User: Which surface of the target does this antibody Fv cover?
The target is a Trm112 family protein from Nitrospirota: MSLDPDLLAILCCPETKQGVTLADANLIQQVNAALGKGLVRNKANRLLVGQIEGGLIREDQKILYPIRGQIPVMLIEEGIPLEQILPVQ
The starting heavy and light chains are: VH: EVQLVESGGGLVQPGRSLTLSCGASGFTSSNSVMHWVRQAPGKGLEWVSGIIVETGAAGYADSVKGRFIISRDNAKNSLYLHMRSLTAEDTALYYCAKNRDSPNGTVDDLEYWGQGTLVTVSS VL: QSVLTQPPSVSAAPGQKVAISCSGSTSNIGKFYVSWYQQFPGTAPKLLLYDNNKRPSGIPDRFSGSKSGTSATLGITGLQTGDEAVYFCSTGADRPLPLLFGGGTKLTVL

Advisor: It covers a helix end at target Gly36 and Lys37, the following loop through Gly50, and Arg68 and Glu78. Heavy-chain loops surround target Leu47 and Val49, while light-chain loops meet Arg41, Asn45 and Arg46. Numbering is sequential along each chain. All structures and binding effects here are computed, not measured.

User: If we change heavy-chain asparagine 31 to isoleucine, glutamate 54 to tyrosine, threonine 55 to glutamine and aspartate 108 to methionine, do we lose predicted affinity?

Advisor: Yes, predicted affinity falls sharply, and no reliable pose emerges. Heavy-chain Asn31 and Thr55 originally hydrogen-bond to the backbone of target Gly50 and Gly36. Isoleucine lacks a polar side chain, glutamine may overreach, and methionine removes a negative charge near target Arg46. Any could contribute.

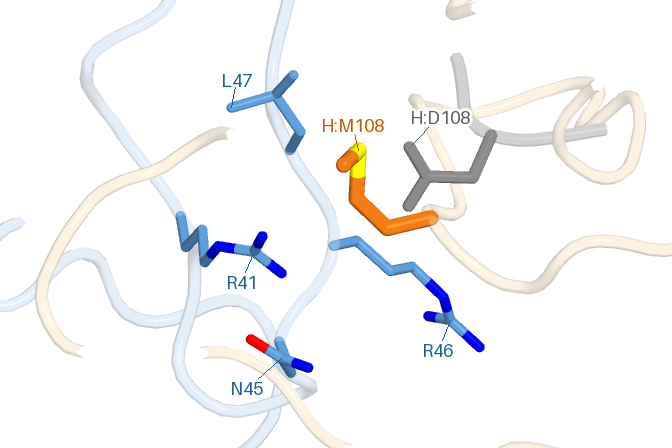
Heavy-chain aspartate 108 to methionine near target Arg41, Arg46 and Leu47, with old side chain gray, new orange and target blue. In every panel, a dashed line is a polar contact in that particular model; a bond that most other predictions lack is treated as absent in the text.

User: Can heavy-chain proline 103 to phenylalanine, valine 107 to tyrosine and aspartate 108 to threonine, with light-chain proline 96 to valine, be regarded as beneficial?

Advisor: No, they are predicted to be highly detrimental, leaving the placement uncertain. Heavy-chain Val107 normally nestles against target Leu47 and Val49, where tyrosine may be too large. Removing two prolines could also loosen the loops.

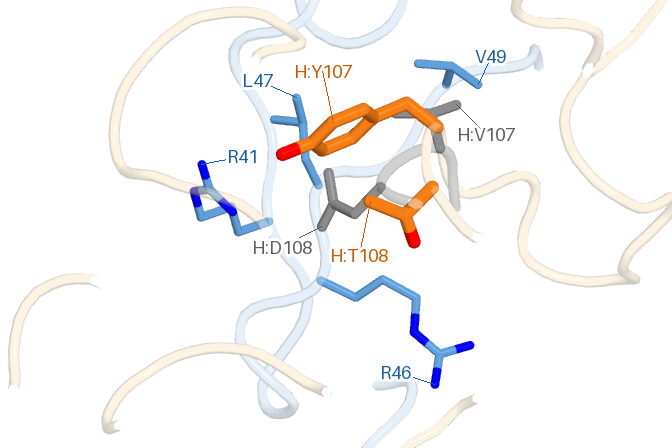
Heavy-chain valine 107 to tyrosine and aspartate 108 to threonine, beside target Arg41, Arg46, Leu47 and Val49.

User: Would you expect heavy-chain isoleucine 52 to arginine, with light-chain lysine 31 to proline, tyrosine 33 to phenylalanine and leucine 97 to phenylalanine, to destabilise the complex?

Advisor: Yes, it is likely much less stable, with no dependable pose. Heavy-chain Ile52 lies against target Lys37 and Val49, so arginine would bring positive charge beside a lysine and a hydrophobic group. Proline could distort the light-chain backbone that hydrogen-bonds to target Asn45.

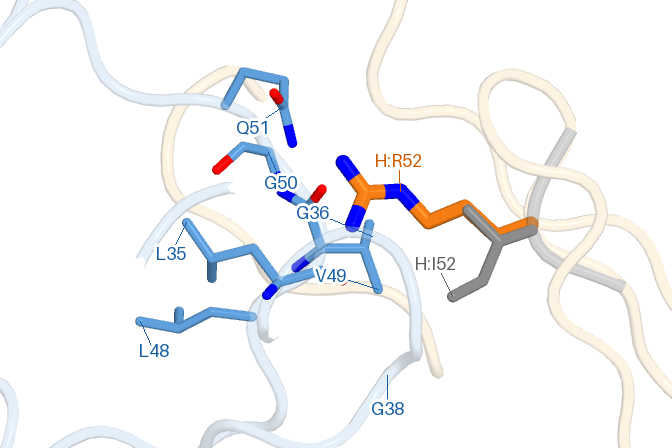
Heavy-chain isoleucine 52 to arginine, laid onto the earlier pose near target Gly36, Gly38 and Val49.

User: Are heavy-chain valine 33 to isoleucine, isoleucine 52 to leucine and glycine 105 to arginine predicted to bring stronger binding than the best design so far?

Advisor: No, predicted binding weakens. Both hydrophobic replacements still touch target Val49, though heavy-chain Leu52 trades Lys37 for Gly36 and Gly38. Heavy-chain Arg105 keeps glycine's backbone hydrogen bond to target Val49 and adds one to Gln51, but approaches the positive Arg68. That repulsion, and heavy-chain Asn31 losing its hydrogen bond, may outweigh the gains.

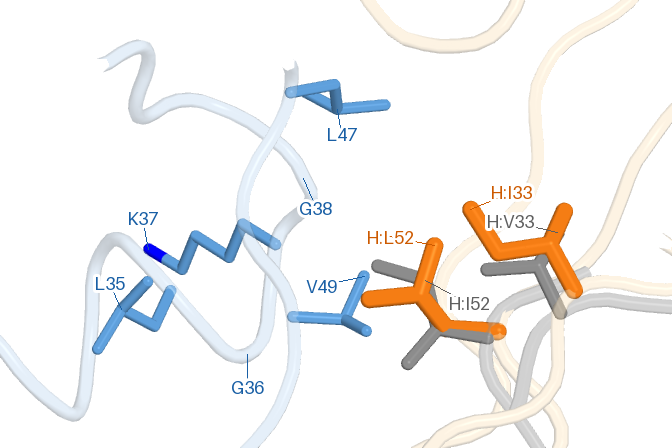
Heavy-chain isoleucine 52 to leucine and valine 33 to isoleucine, near target Gly36, Lys37, Gly38 and Val49.

User: If we change heavy-chain asparagine 104 to glutamine, plus light-chain phenylalanine 32 to leucine and alanine 93 to proline, does modelled affinity drop?

Advisor: Yes, computed affinity falls. Heavy-chain Gln104 exchanges hydrogen bonds with target Arg68 and Glu78 for backbone bonds with Val49 and Gly50, while heavy-chain Val107 slips off Val49. Light-chain Pro93 keeps the backbone bond to target Arg41, but light-chain Leu32 only grazes Arg41 and Asn45, which the flat ring seems to cover better.

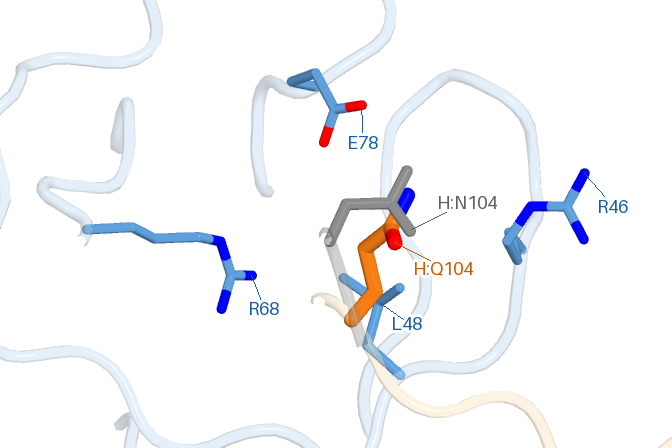
Heavy-chain asparagine 104 to glutamine, with target Arg46, Leu48, Arg68 and Glu78.

User: Is engagement helped by heavy-chain glycine 105 to serine, with light-chain phenylalanine 32 to alanine, tyrosine 33 to aspartate and aspartate 51 to glutamate?

Advisor: No, predicted engagement suffers badly, and the pose is unresolved. Two light-chain rings disappear, including Tyr33, which rests against target Ala44 and Arg46. Glutamate keeps the charge of light-chain Asp51, but its extra length may spoil the salt bridge to target Arg46.

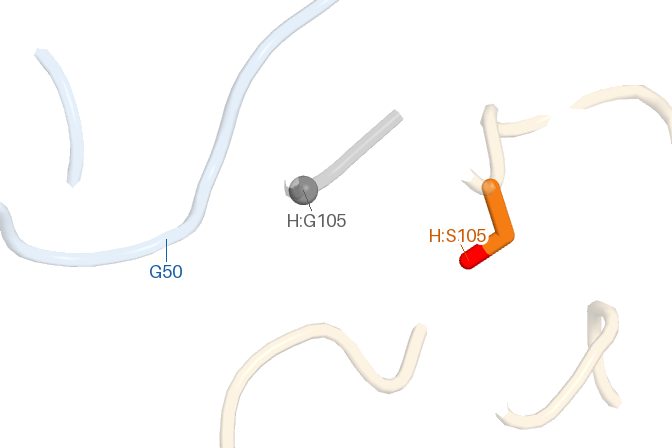
Heavy-chain glycine 105 to serine, laid onto the earlier pose beside target Gly50.

User: Would you expect heavy-chain isoleucine 52 to glutamine and threonine 106 to asparagine, with light-chain lysine 31 to isoleucine and phenylalanine 32 to tryptophan, to destabilise the complex?

Advisor: Yes, severe destabilisation is predicted, without a trustworthy pose. Amides replace the branched heavy-chain side chains that lean on target Val49 and Arg46, perhaps weakening the packing. Tryptophan is aromatic but might crowd target Arg41 and Asn45.

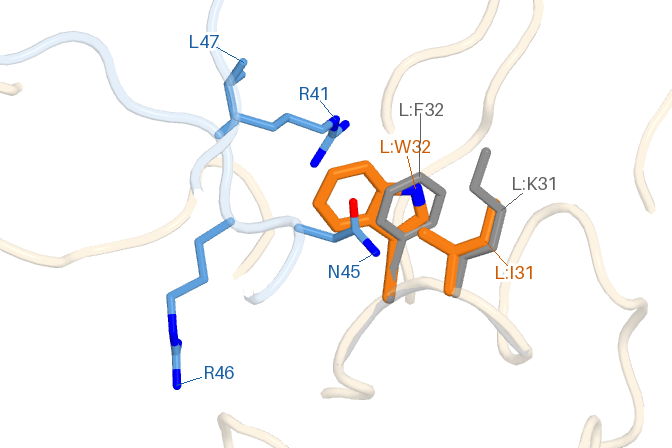
Light-chain phenylalanine 32 to tryptophan and lysine 31 to isoleucine, laid onto the earlier pose near target Arg41 and Asn45.

User: Is stronger binding predicted for heavy-chain valine 33 to proline, glutamate 54 to tyrosine and threonine 55 to arginine, with light-chain proline 96 to lysine?

Advisor: No, modelled binding is far weaker, with no convincing placement. Heavy-chain Thr55 and light-chain Pro96 fit against target Gly36 and Gly38. Long, positive replacements on either side of target Lys37 plausibly suit neither the space nor the charge.

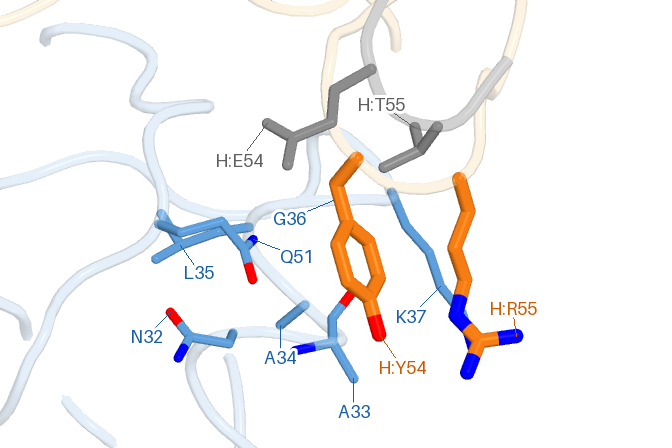
Heavy-chain glutamate 54 to tyrosine and threonine 55 to arginine, laid onto the earlier pose near target Gly36, Lys37 and Gln51.

User: If we change heavy-chain proline 103 to tyrosine, asparagine 104 to aspartate and glycine 105 to leucine, plus light-chain aspartate 51 to tyrosine, do we lose computed affinity?

Advisor: Yes, predicted affinity falls steeply, and the pose is unreliable. Light-chain Tyr51 cannot form the salt bridge to target Arg46, and heavy-chain Asp104 could repel target Glu78, the asparagine's hydrogen-bond partner.

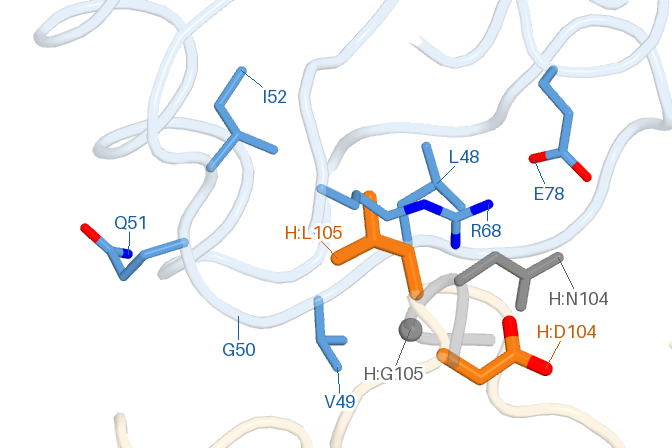
Heavy-chain glycine 105 to leucine and asparagine 104 to aspartate, near target Val49, Arg68 and Glu78.

User: Can heavy-chain alanine 57 to glutamine, with light-chain aspartate 51 to glutamate and alanine 93 to tyrosine, be regarded as beneficial?

Advisor: No, the set is predicted to be very detrimental, with no settled pose. Heavy-chain Ala57 touches target Lys37, and light-chain Ala93 bonds to Arg41 through its backbone. Every replacement is larger, so crowding is possible, but the responsible substitution is unclear.

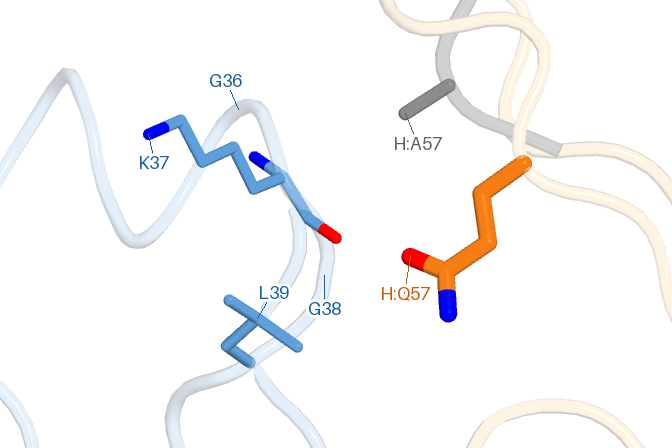
Heavy-chain alanine 57 to glutamine, beside target Gly36, Lys37, Gly38 and Leu39.

User: Would heavy-chain proline 103 to threonine, threonine 106 to lysine and valine 107 to isoleucine, with light-chain alanine 93 to glycine, destabilise the complex?

Advisor: Yes, it is likely greatly destabilised, and its geometry is uncertain. Heavy-chain Thr106 lies along target Arg46, where lysine would pair like charges. Even isoleucine might overfill the space beside target Leu47 and Val49.

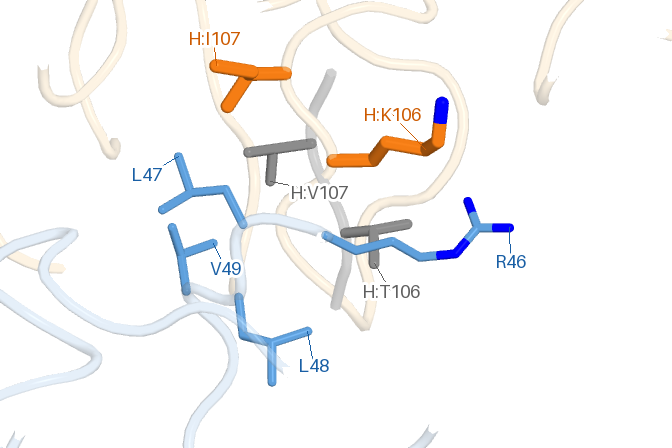
Heavy-chain threonine 106 to lysine and valine 107 to isoleucine, laid onto the earlier pose along target Arg46 to Val49.

User: Are heavy-chain alanine 57 to serine, asparagine 104 to serine and threonine 106 to valine predicted to bring about stronger binding?

Advisor: Yes, stronger binding is predicted, making this the best design so far, and all three carry forward. Heavy-chain Ser57 stays against target Lys37. Heavy-chain Val106, shaped like threonine but nonpolar, stays against target Arg46, which gains a salt bridge from heavy-chain Asp108. That may compensate for heavy-chain Ser104 giving up the hydrogen bonds to target Arg68 and Glu78, though no substitution earns the credit alone.

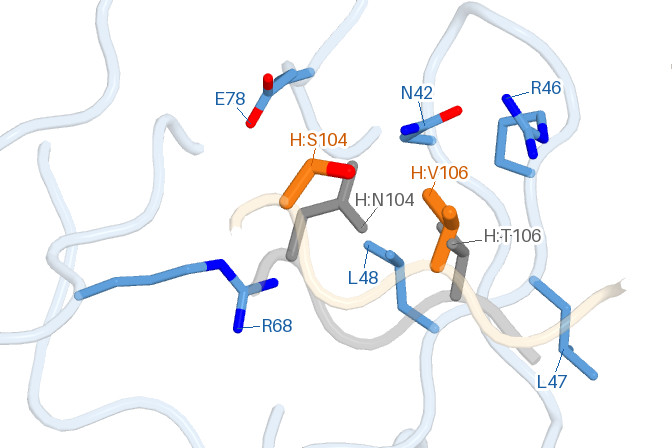
Heavy-chain threonine 106 to valine and asparagine 104 to serine, with target Arg46, Leu48, Arg68 and Glu78.

User: If we now change heavy-chain glycine 105 to glutamine, plus light-chain proline 56 to leucine and alanine 93 to histidine, do we lose modelled affinity?

Advisor: Yes, predicted affinity falls, so these are set aside. Heavy-chain Gly105 now only brushes the target, whereas glutamine hydrogen-bonds to target Asn42 and leans on Arg46. Heavy-chain Val106 gains contacts, but heavy-chain Asn31, Val33 and Ile52 lose theirs with target Gly50, Val49 and Lys37, possibly a poor trade. Light-chain His93 keeps the backbone bond to target Arg41, and light-chain position 56 stays off the interface.

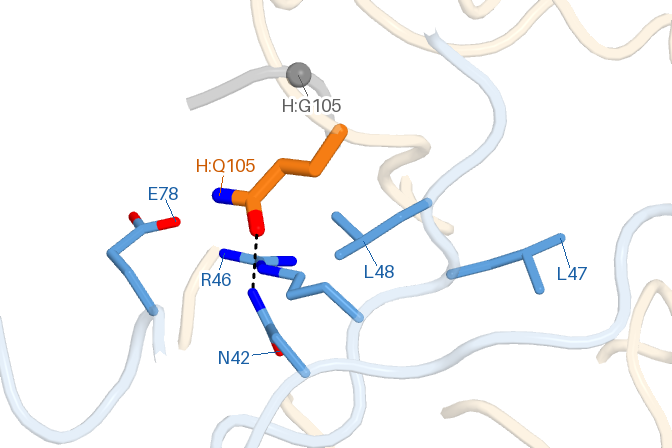
Heavy-chain glycine 105 to glutamine, near target Asn42, Arg46 and Leu47.

User: Can heavy-chain glycine 105 to glutamine, with light-chain alanine 93 to histidine, arginine 95 to leucine and proline 98 to alanine, be regarded as beneficial?

Advisor: Yes, the combination is predicted to be beneficial and becomes the best design so far. Here heavy-chain Gln105 hydrogen-bonds to the backbone of target Val49 and Gly50, and both bonds to and rests against Arg68. Light-chain His93 keeps its backbone bond, Leu95 removes a positive charge near target Arg41, and Ala98 makes no lasting contact. Heavy-chain Asn31 and Ile52 and light-chain Pro96 give up contacts. The glutamine and histidine also appear in the previous round, so their value seems to depend on the accompanying substitutions, perhaps through loop shape.

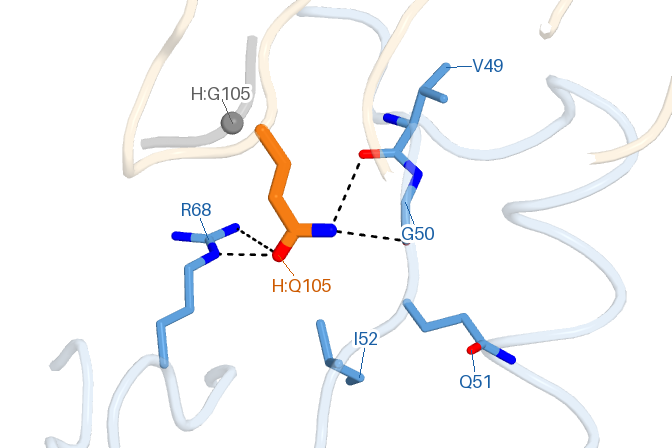
Heavy-chain glycine 105 to glutamine, near target Val49, Gly50 and Arg68.

User: Would you expect heavy-chain serine 30 to methionine, glutamine 105 to tryptophan and aspartate 109 to glutamine to destabilise the complex?

Advisor: Yes, it is likely far less stable. Heavy-chain Trp105 keeps the backbone bond to target Val49 and the packing against Arg68, but loses glutamine's other hydrogen bonds. Heavy-chain Ser104 and Val107 also lose backbone bonds to target Arg68 and Leu47, suggesting that bulk cannot replace this polar network. The other two substitutions lie at the margin, though one removes a negative charge near target Arg46.

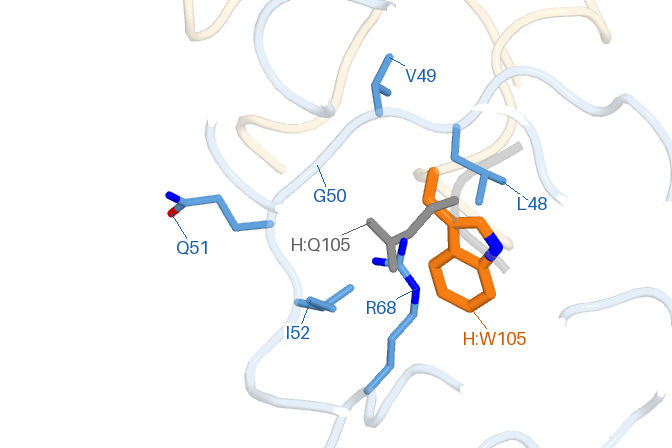
Heavy-chain glutamine 105 to tryptophan, near target Val49, Gly50 and Arg68.

User: Which design is best overall?

Advisor: The best carries heavy-chain Ser57, Ser104, Gln105 and Val106 with light-chain His93, Leu95 and Ala98. It is predicted to bind far better than the start, with a confidently modelled interface.
Its sequences are: VH: EVQLVESGGGLVQPGRSLTLSCGASGFTSSNSVMHWVRQAPGKGLEWVSGIIVETGSAGYADSVKGRFIISRDNAKNSLYLHMRSLTAEDTALYYCAKNRDSPSQVVDDLEYWGQGTLVTVSS VL: QSVLTQPPSVSAAPGQKVAISCSGSTSNIGKFYVSWYQQFPGTAPKLLLYDNNKRPSGIPDRFSGSKSGTSATLGITGLQTGDEAVYFCSTGHDLPLALLFGGGTKLTVL

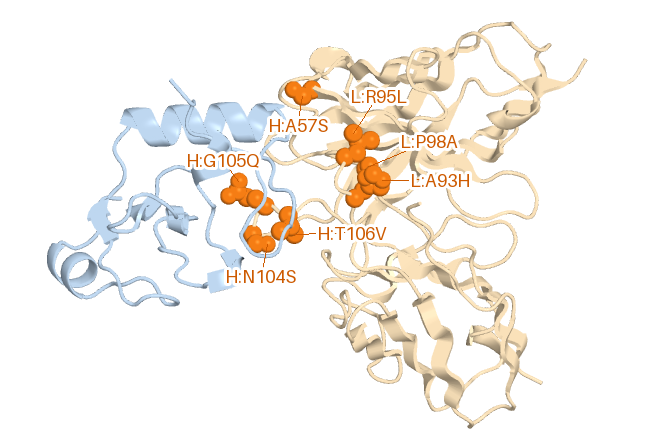
The final complex, target pale blue and binder pale orange, with side chains that differ from the start as orange spheres.

User: What does this target want from a binder?

Advisor: The predictions favor compact hydrophobic side chains at heavy-chain 33, 52 and 107 around target Val49 and Leu47, and small hydroxyl-bearing ones at heavy-chain 55 and 57 beside target Gly36. In the right loop context, heavy-chain Gln105, next to Ser104, links the target backbone to Arg68.

Target Arg46 is best served by aspartates at heavy-chain 108 and light-chain 51, with heavy-chain Val106 and light-chain Tyr33 alongside. Light-chain Phe32 covers target Arg41 and Asn45, supported by backbone hydrogen bonds from light-chain 31, 93 and 94.

Although substitutions are only ever compared in groups, the predictions argue against adding positive charge near target Lys37, Arg46 or Arg68, removing those aspartates or aromatic rings, and forcing bulky rings into heavy-chain 103, 105 or 107.